Side-chain substitutions in a minibinder against bacterial translation initiation factor IF-1

The site on bacterial translation initiation factor IF-1 posed a problem of mixed chemistry. Aliphatic side chains on its strands lay among charged residues and exposed loop backbone, so a helical binder had to cover nonpolar surface without stranding polar groups away from water.

Target sequence: MSKEDVIEVQGKVIEVLPYQSYRVELEKSGAQIIAYPSGKMRIKSIKIIEGDSVKVEISPYDLTKGRIVWRDKN

Starting design, 92 residues: MNPRERRRARREIREIREFFEDQVEQILGARQSGASARSLRDLHRKNAARRRRVRRLLATRRVRRLAPRLLPTFERLQRIVRRQIRRAEANQ

Backbone model:
């Protein structure tokens, strides 16, 4: 069930940061945000590396942060 | 809700979500490029017709039934956008 109060954007990981965080460049604008893997992705031990395409949930309460919920290998 | 009405609502919900994504991308991109208050106001104005259509879709029963949280989300996003414009005005 999708969460209706989140805004999904597509992006590419351009840098792996400390504390399981990632700099993501958004597809349409080229804007950069800081995102964290969802708990589900961490539980599944999904590795996220530079160059991966990701789907990010951005809260309308805080556009500066996102949660990575899907990863395509590249 | 009959299947035809449900399919219509799903298309409209996709259109609304695409608007949210586009607006977020626009505001984040503009903020990171140091866009002037005038540039942000112009961008907001160019979205006026699309924003009005999205607001109309959000008011329909079919959309409210299938995606009741989109209207509060839309309202919160519009507040964020206006705040970004005000911040740019304060810095200009």
């Amino acid at each position: 069930m999708s969460k209706e109060d989140v805004i999904e954007v597509q992006g590419k990981v351009i840098e792996v940061l400390p504390y399981q965080s990632y700099r993501v460049e958004l597809e349409k604008s080229g804007a950069q945000i800081i995102a964290y893997p969802s708990g589900k992705m961490r539980i599944k031990s999904i590795k996220i590396i530079e160059g991966d395409s990701v789907k990010v949930e951005i809260s309308p309460y805080d556009l500066t942060k996102g949660r990575i919920v899907w990863r395509d290998k590249n | 809700m009959n299947p035809r009405e449900r399919r219509r609502a799903r298309r409209e919900i996709r259109e609304i979500r695409e608007f949210f994504e586009d607006q977020v991308e626009q505001i984040l991109g503009a903020r990171q490029s140091g866009a002037s208050a005038r540039s942000l106001r112009d961008l907001h104005r160019k979205n006026a017709a699309r924003r009005r259509r999205v607001r109309r879709l959000l008011a329909t029963r079919r959309v409210r039934r299938l995606a009741p949280r989109l209207l509060p989300t839309f309202e919160r996003l519009q507040r964020i956008v206006r705040r970004q414009i005000r911040r740019a005005e304060a810095n200009q």

All structures and effects on binding described here were computed, and none was measured. The starting design met the target through its first and fourth helices. Each trial was built on the best design so far and compared with it, and every substitution was in the binder.

In trial 1, the F20D variant was predicted to bind about as well as the starting design and was not kept. Aspartate in the first helix lay against target I7, as phenylalanine had, suggesting that this contact did not require an aromatic ring. Elsewhere, binder V24 reached target I58, while binder R69 lost its salt bridge to target D5.

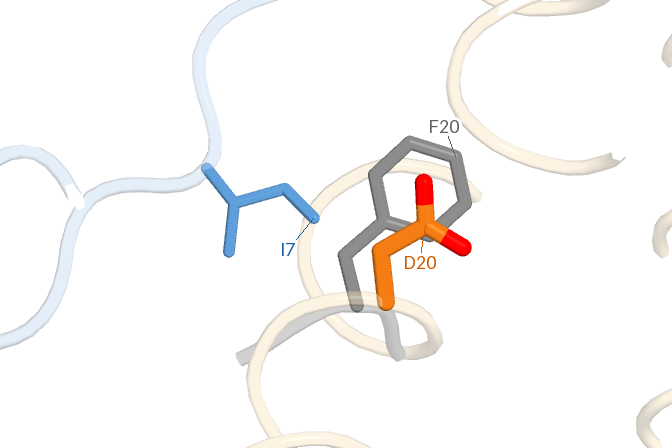
F20D beside target I7, with the old side chain in gray, the new one in orange and target residues in blue. These views use one predicted model apiece and draw its polar contacts as dashes; the discussion ignores those that don't recur across predictions.

In trial 2, D22R was computed to be neutral for binding and was set aside. The charge reversal removed a salt bridge to target K28, and the arginine found no stable partner. That bridge appeared dispensable, perhaps because binder E21 also paired with K28.

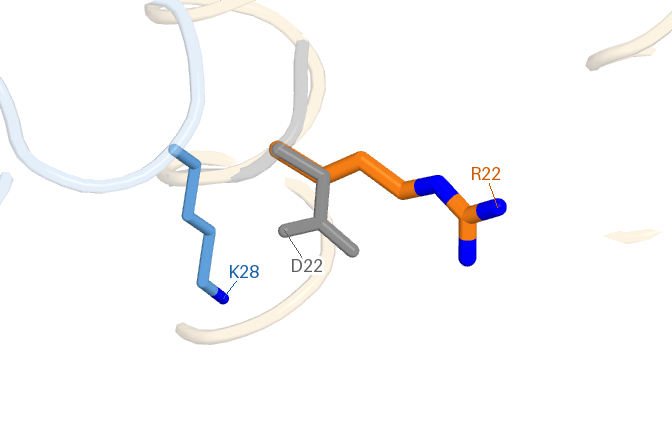
D22R and target K28.

With R17H/E21D in place in trial 3, predicted binding fell sharply, and the pair was discarded. Position 17 only grazed the target's N-terminal segment with either residue. Binder E21 had touched target V9 and paired with target K28, whereas the shorter aspartate hydrogen-bonded to the backbone of target E8 instead. Binder F20 also left target I7. These losses may explain the decline, but neither substitution could be blamed alone.

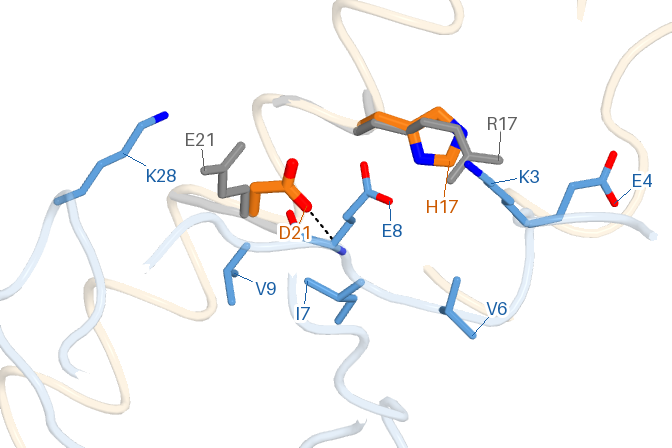
R17H/E21D with target K3, E4, V6, I7, E8, V9 and K28.

The L28V variant of trial 4 was predicted to bind less well and was dropped. Valine kept leucine's contact with target L63 and added target A31, while binder T73 lost a hydrogen bond to the backbone of target E4. The local contacts did not explain the loss, although valine is generally less suited to a helix.

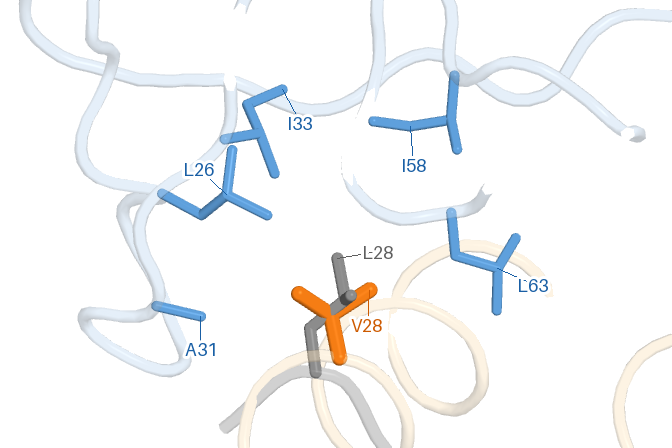
L28V among target L26, A31, I33, I58 and L63.

In trial 5, the computed effect of N2S/R69W on binding was favorable, and both substitutions were carried forward. Position 2, in a loop, had no lasting target contact before or after. In the fourth helix, tryptophan gave up arginine's salt bridge to target D5 but lay against target E4 and hydrogen-bonded to its backbone, a bond that binder T73 no longer made. An indole offers both a broad face and a hydrogen-bond donor, but this paired change could not assign the gain to it.

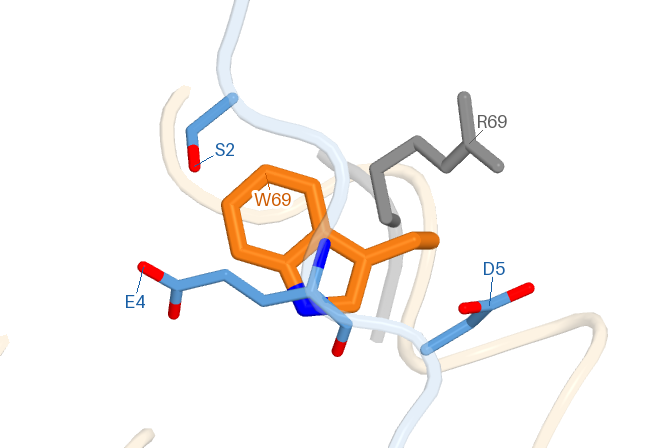
R69W near target S2, E4 and D5.

With T73V added in trial 6, predicted binding rose, and this became the best design so far. Threonine had rested against target P60, and valine touched both P60 and target D5. Since the threonine hydroxyl no longer bonded to the target, replacing it with a methyl group probably gave a better match to the nonpolar proline ring.

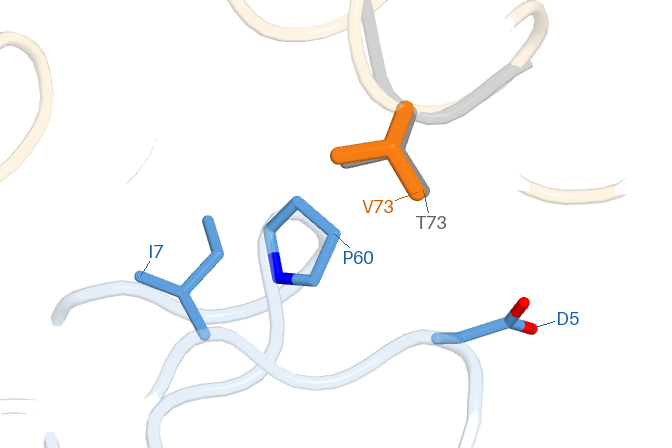
T73V with target D5, I7 and P60.

The E25V/I80V variant of trial 7 was predicted to bind far less well and was rejected. Binder E25, in the first helix, had contacted target L26, K28 and S29, hydrogen-bonding to the backbone of K28 and S29 and to the S29 side chain. Valine still touched K28 and S29 but made none of these bonds. In the fourth helix, V80 only brushed target L63, which isoleucine had covered. The lost hydrogen bonds were a plausible cause, though the two effects were not separated.

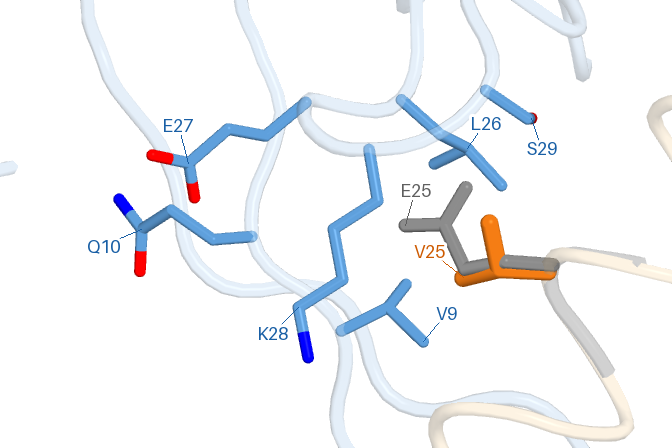
E25V with target V9, Q10, L26, E27, K28 and S29.

In trial 8, V24A was computed to be unfavorable for binding, and valine was retained. Both residues touched target I7, but alanine presumably buried less of that hydrophobic strand residue.

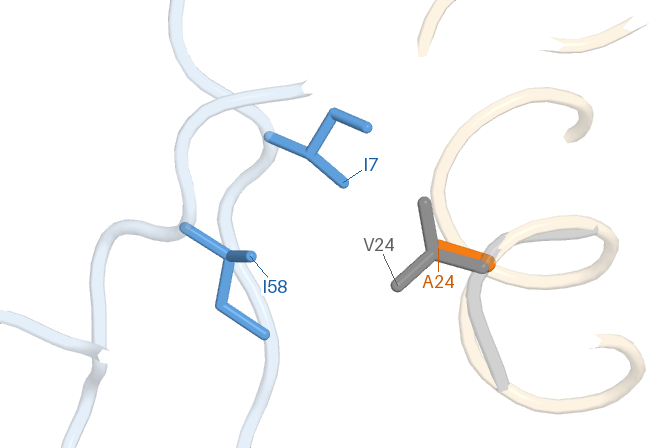
V24A beside target I7 and I58.

With R31L in place in trial 9, predicted binding fell, so arginine stayed. It had only skimmed target L63, and leucine made no persistent contact. The effect may have been indirect, since binder I27 left target L63, and binder V73 and R76 lost interactions with target P60, despite new contacts from binder E21 and E25.

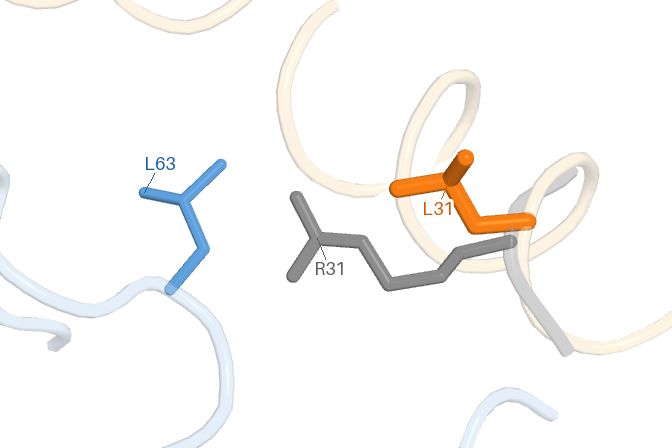
R31L near target L63.

The Q32D variant of trial 10 was predicted to bind better and became the best design so far. Like glutamine, aspartate touched target A31 and hydrogen-bonded to the backbone of target Q32, though it no longer nestled against that residue. A short carboxylate may accept a backbone hydrogen bond more effectively, and with less loss of flexibility, than a longer neutral amide.

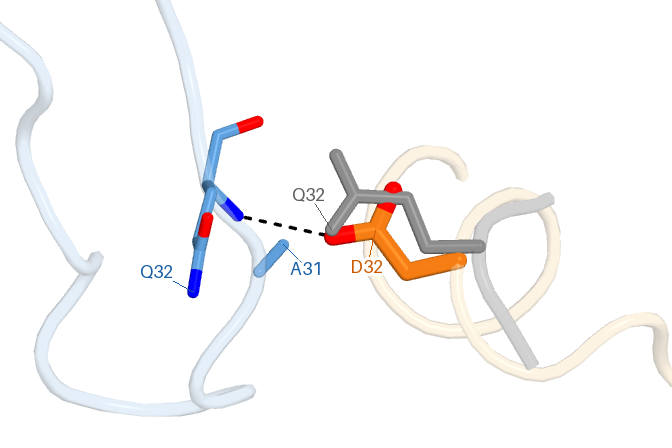
Q32D with target A31 and Q32.

In trial 11, the reversion W69R left computed binding essentially unchanged, and tryptophan was kept. Arginine restored the salt bridge to target D5, and binder R17 gained hydrogen bonds to the backbone of target K3 and V6, but binder F20 and L77 left target I7. The two arrangements seemed comparable, which cautioned against crediting tryptophan alone for the gain in trial 5.

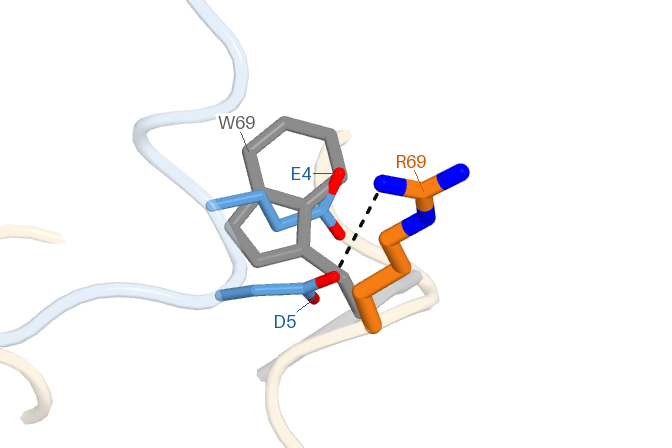
W69R with target E4 and D5.

With R17P in place in trial 12, predicted binding declined, and the change was discarded. Only glancing contacts with target E4 and V6 disappeared. Proline lacks the amide hydrogen that a helix needs, so distortion of the first helix may have contributed.

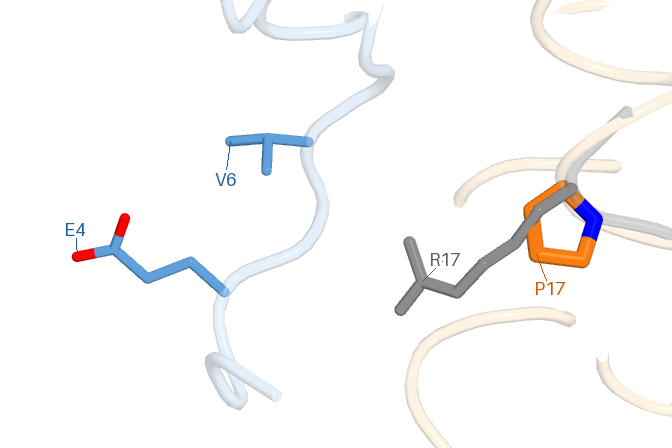
R17P near target E4 and V6.

The E25A variant of trial 13 was predicted to bind much more weakly and was rejected. Glutamate's network with target L26, K28 and S29 gave way to a hydrogen bond from the binder's own backbone to S29. This isolated substitution supported the inference that the long carboxylate side chain anchored the binder to this target loop.

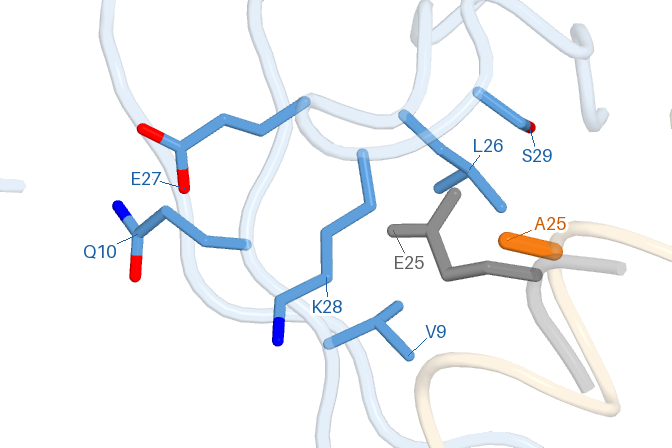
E25A with target V9, Q10, L26, E27, K28 and S29.

In trial 14, V73N had a negative computed effect on binding and was not adopted. Asparagine stayed against target P60 but lost target D5, and amid other shifts binder E21 lost its salt bridge to target K28. Valine had now outperformed both threonine and asparagine, consistent with a preference for a nonpolar group here.

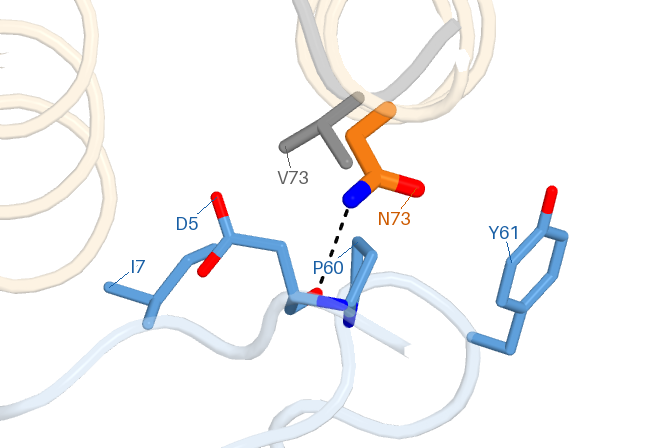
V73N with target D5, I7, P60 and Y61.

With D32A/W69H in place in trial 15, predicted binding dropped, and neither substitution was kept. Histidine reproduced tryptophan's contact and hydrogen bond with target E4. Alanine still touched target A31 but lost the hydrogen bond to the backbone of target Q32. That loss was the more visible one, although the smaller ring at position 69 could also have mattered.

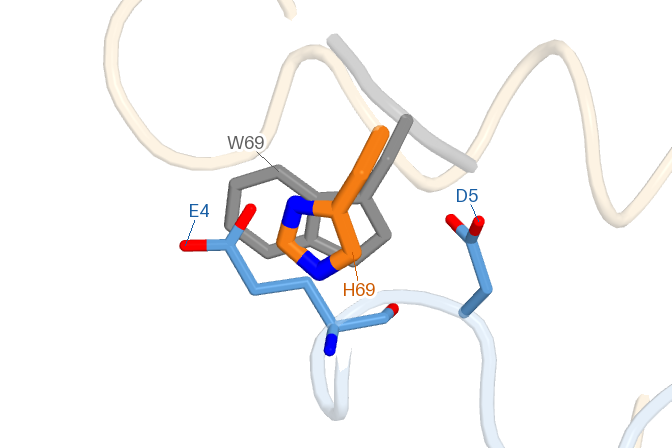
W69H with target E4 and D5.

The D32I variant of trial 16 was predicted to bind far less well and was discarded. Isoleucine kept the contact with target A31 but could not bond to the backbone of target Q32. Its branched hydrocarbon may also have shielded that polar backbone from water.

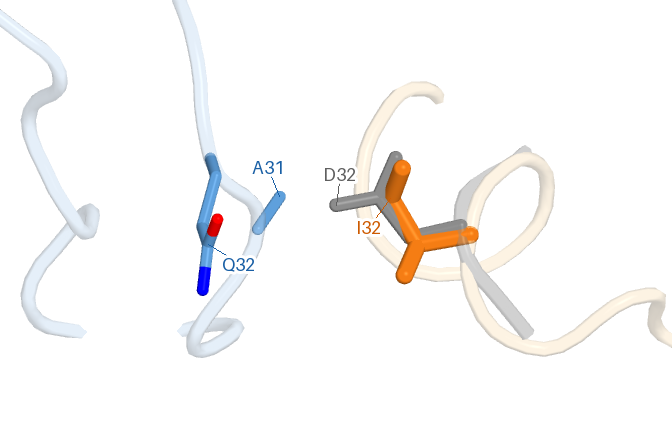
D32I with target A31 and Q32.

In trial 17, D32S was computed to weaken binding, and aspartate remained. Serine touched target A31 but made no hydrogen bond to target Q32, suggesting that polarity without sufficient reach was not enough. Binder E21 also exchanged its salt bridge to target K28 for contact with target I7.

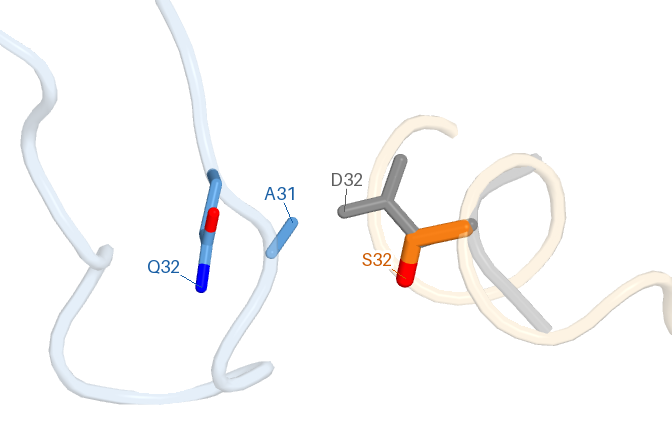
D32S with target A31 and Q32.

With D32M in place in trial 18, predicted binding fell, and the variant was set aside. Methionine lay along target G30 and A31, but the hydrogen bond to target Q32 and the bridge from binder E21 to target K28 were again absent. Added nonpolar contact apparently did not compensate.

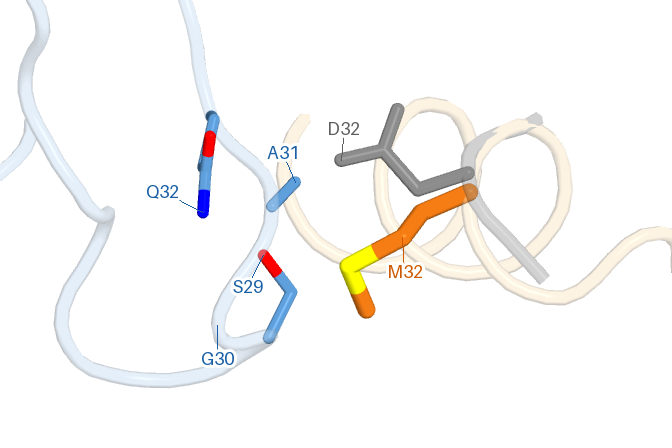
D32M with target S29, G30, A31 and Q32.

The E21D/E25S variant of trial 19 was predicted to bind much worse and was rejected. Here binder D21 kept the salt bridge to target K28 and also touched target V9. Serine, like alanine at position 25, left only a hydrogen bond from its backbone to target S29. Given trial 13, losing the glutamate network was the likelier cause, though it was not isolated here.

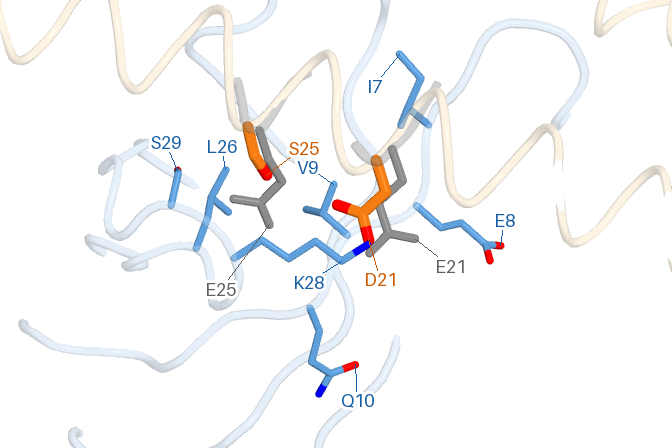
E21D/E25S with target I7, E8, V9, Q10, L26, K28 and S29.

The best design overall came from trial 10 and carried N2S/Q32D/R69W/T73V. It was predicted to bind far better than the starting design, with a confidently modelled interface.

Final sequence: MSPRERRRARREIREIREFFEDQVEQILGARDSGASARSLRDLHRKNAARRRRVRRLLATRRVRRLAPWLLPVFERLQRIVRRQIRRAEANQ

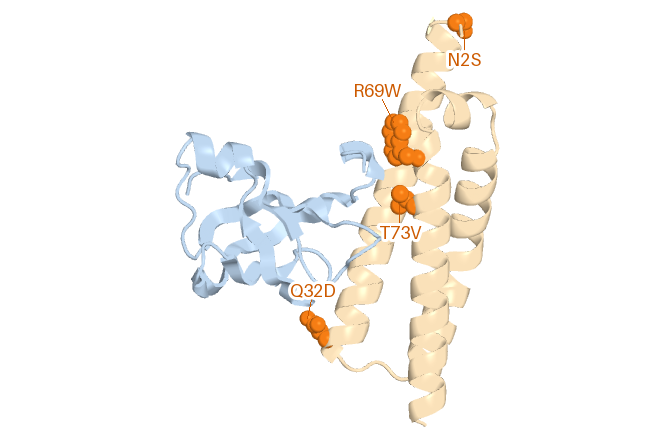
The final complex, with the target in pale blue, the binder in pale orange and side chains that differ from the start as orange spheres.

The predictions favored a binder that placed carboxylates against the target's exposed backbone and nonpolar side chains over its hydrophobic residues. Glutamate at binder position 25 engaged target K28 and S29, and every variant lacking it fared far worse. Aspartate at position 32, bonded to the backbone of target Q32, was preferred to glutamine, serine, methionine and especially isoleucine. Valine suited position 24 against target I7 and position 73 against target P60. Binder L77, R76 and I80 also met target I7, P60 and L63, respectively, and binder E21 paired with target K28, but none of these was tested alone.

There was more latitude at position 69, where tryptophan and arginine served similarly beside target E4, and at positions 20 and 22, which tolerated aspartate and arginine, respectively. The predictions argued against shortening the side chain at 24, 25 or 28, placing a polar residue at 73, replacing R31 with leucine, or introducing proline at 17 in the first helix.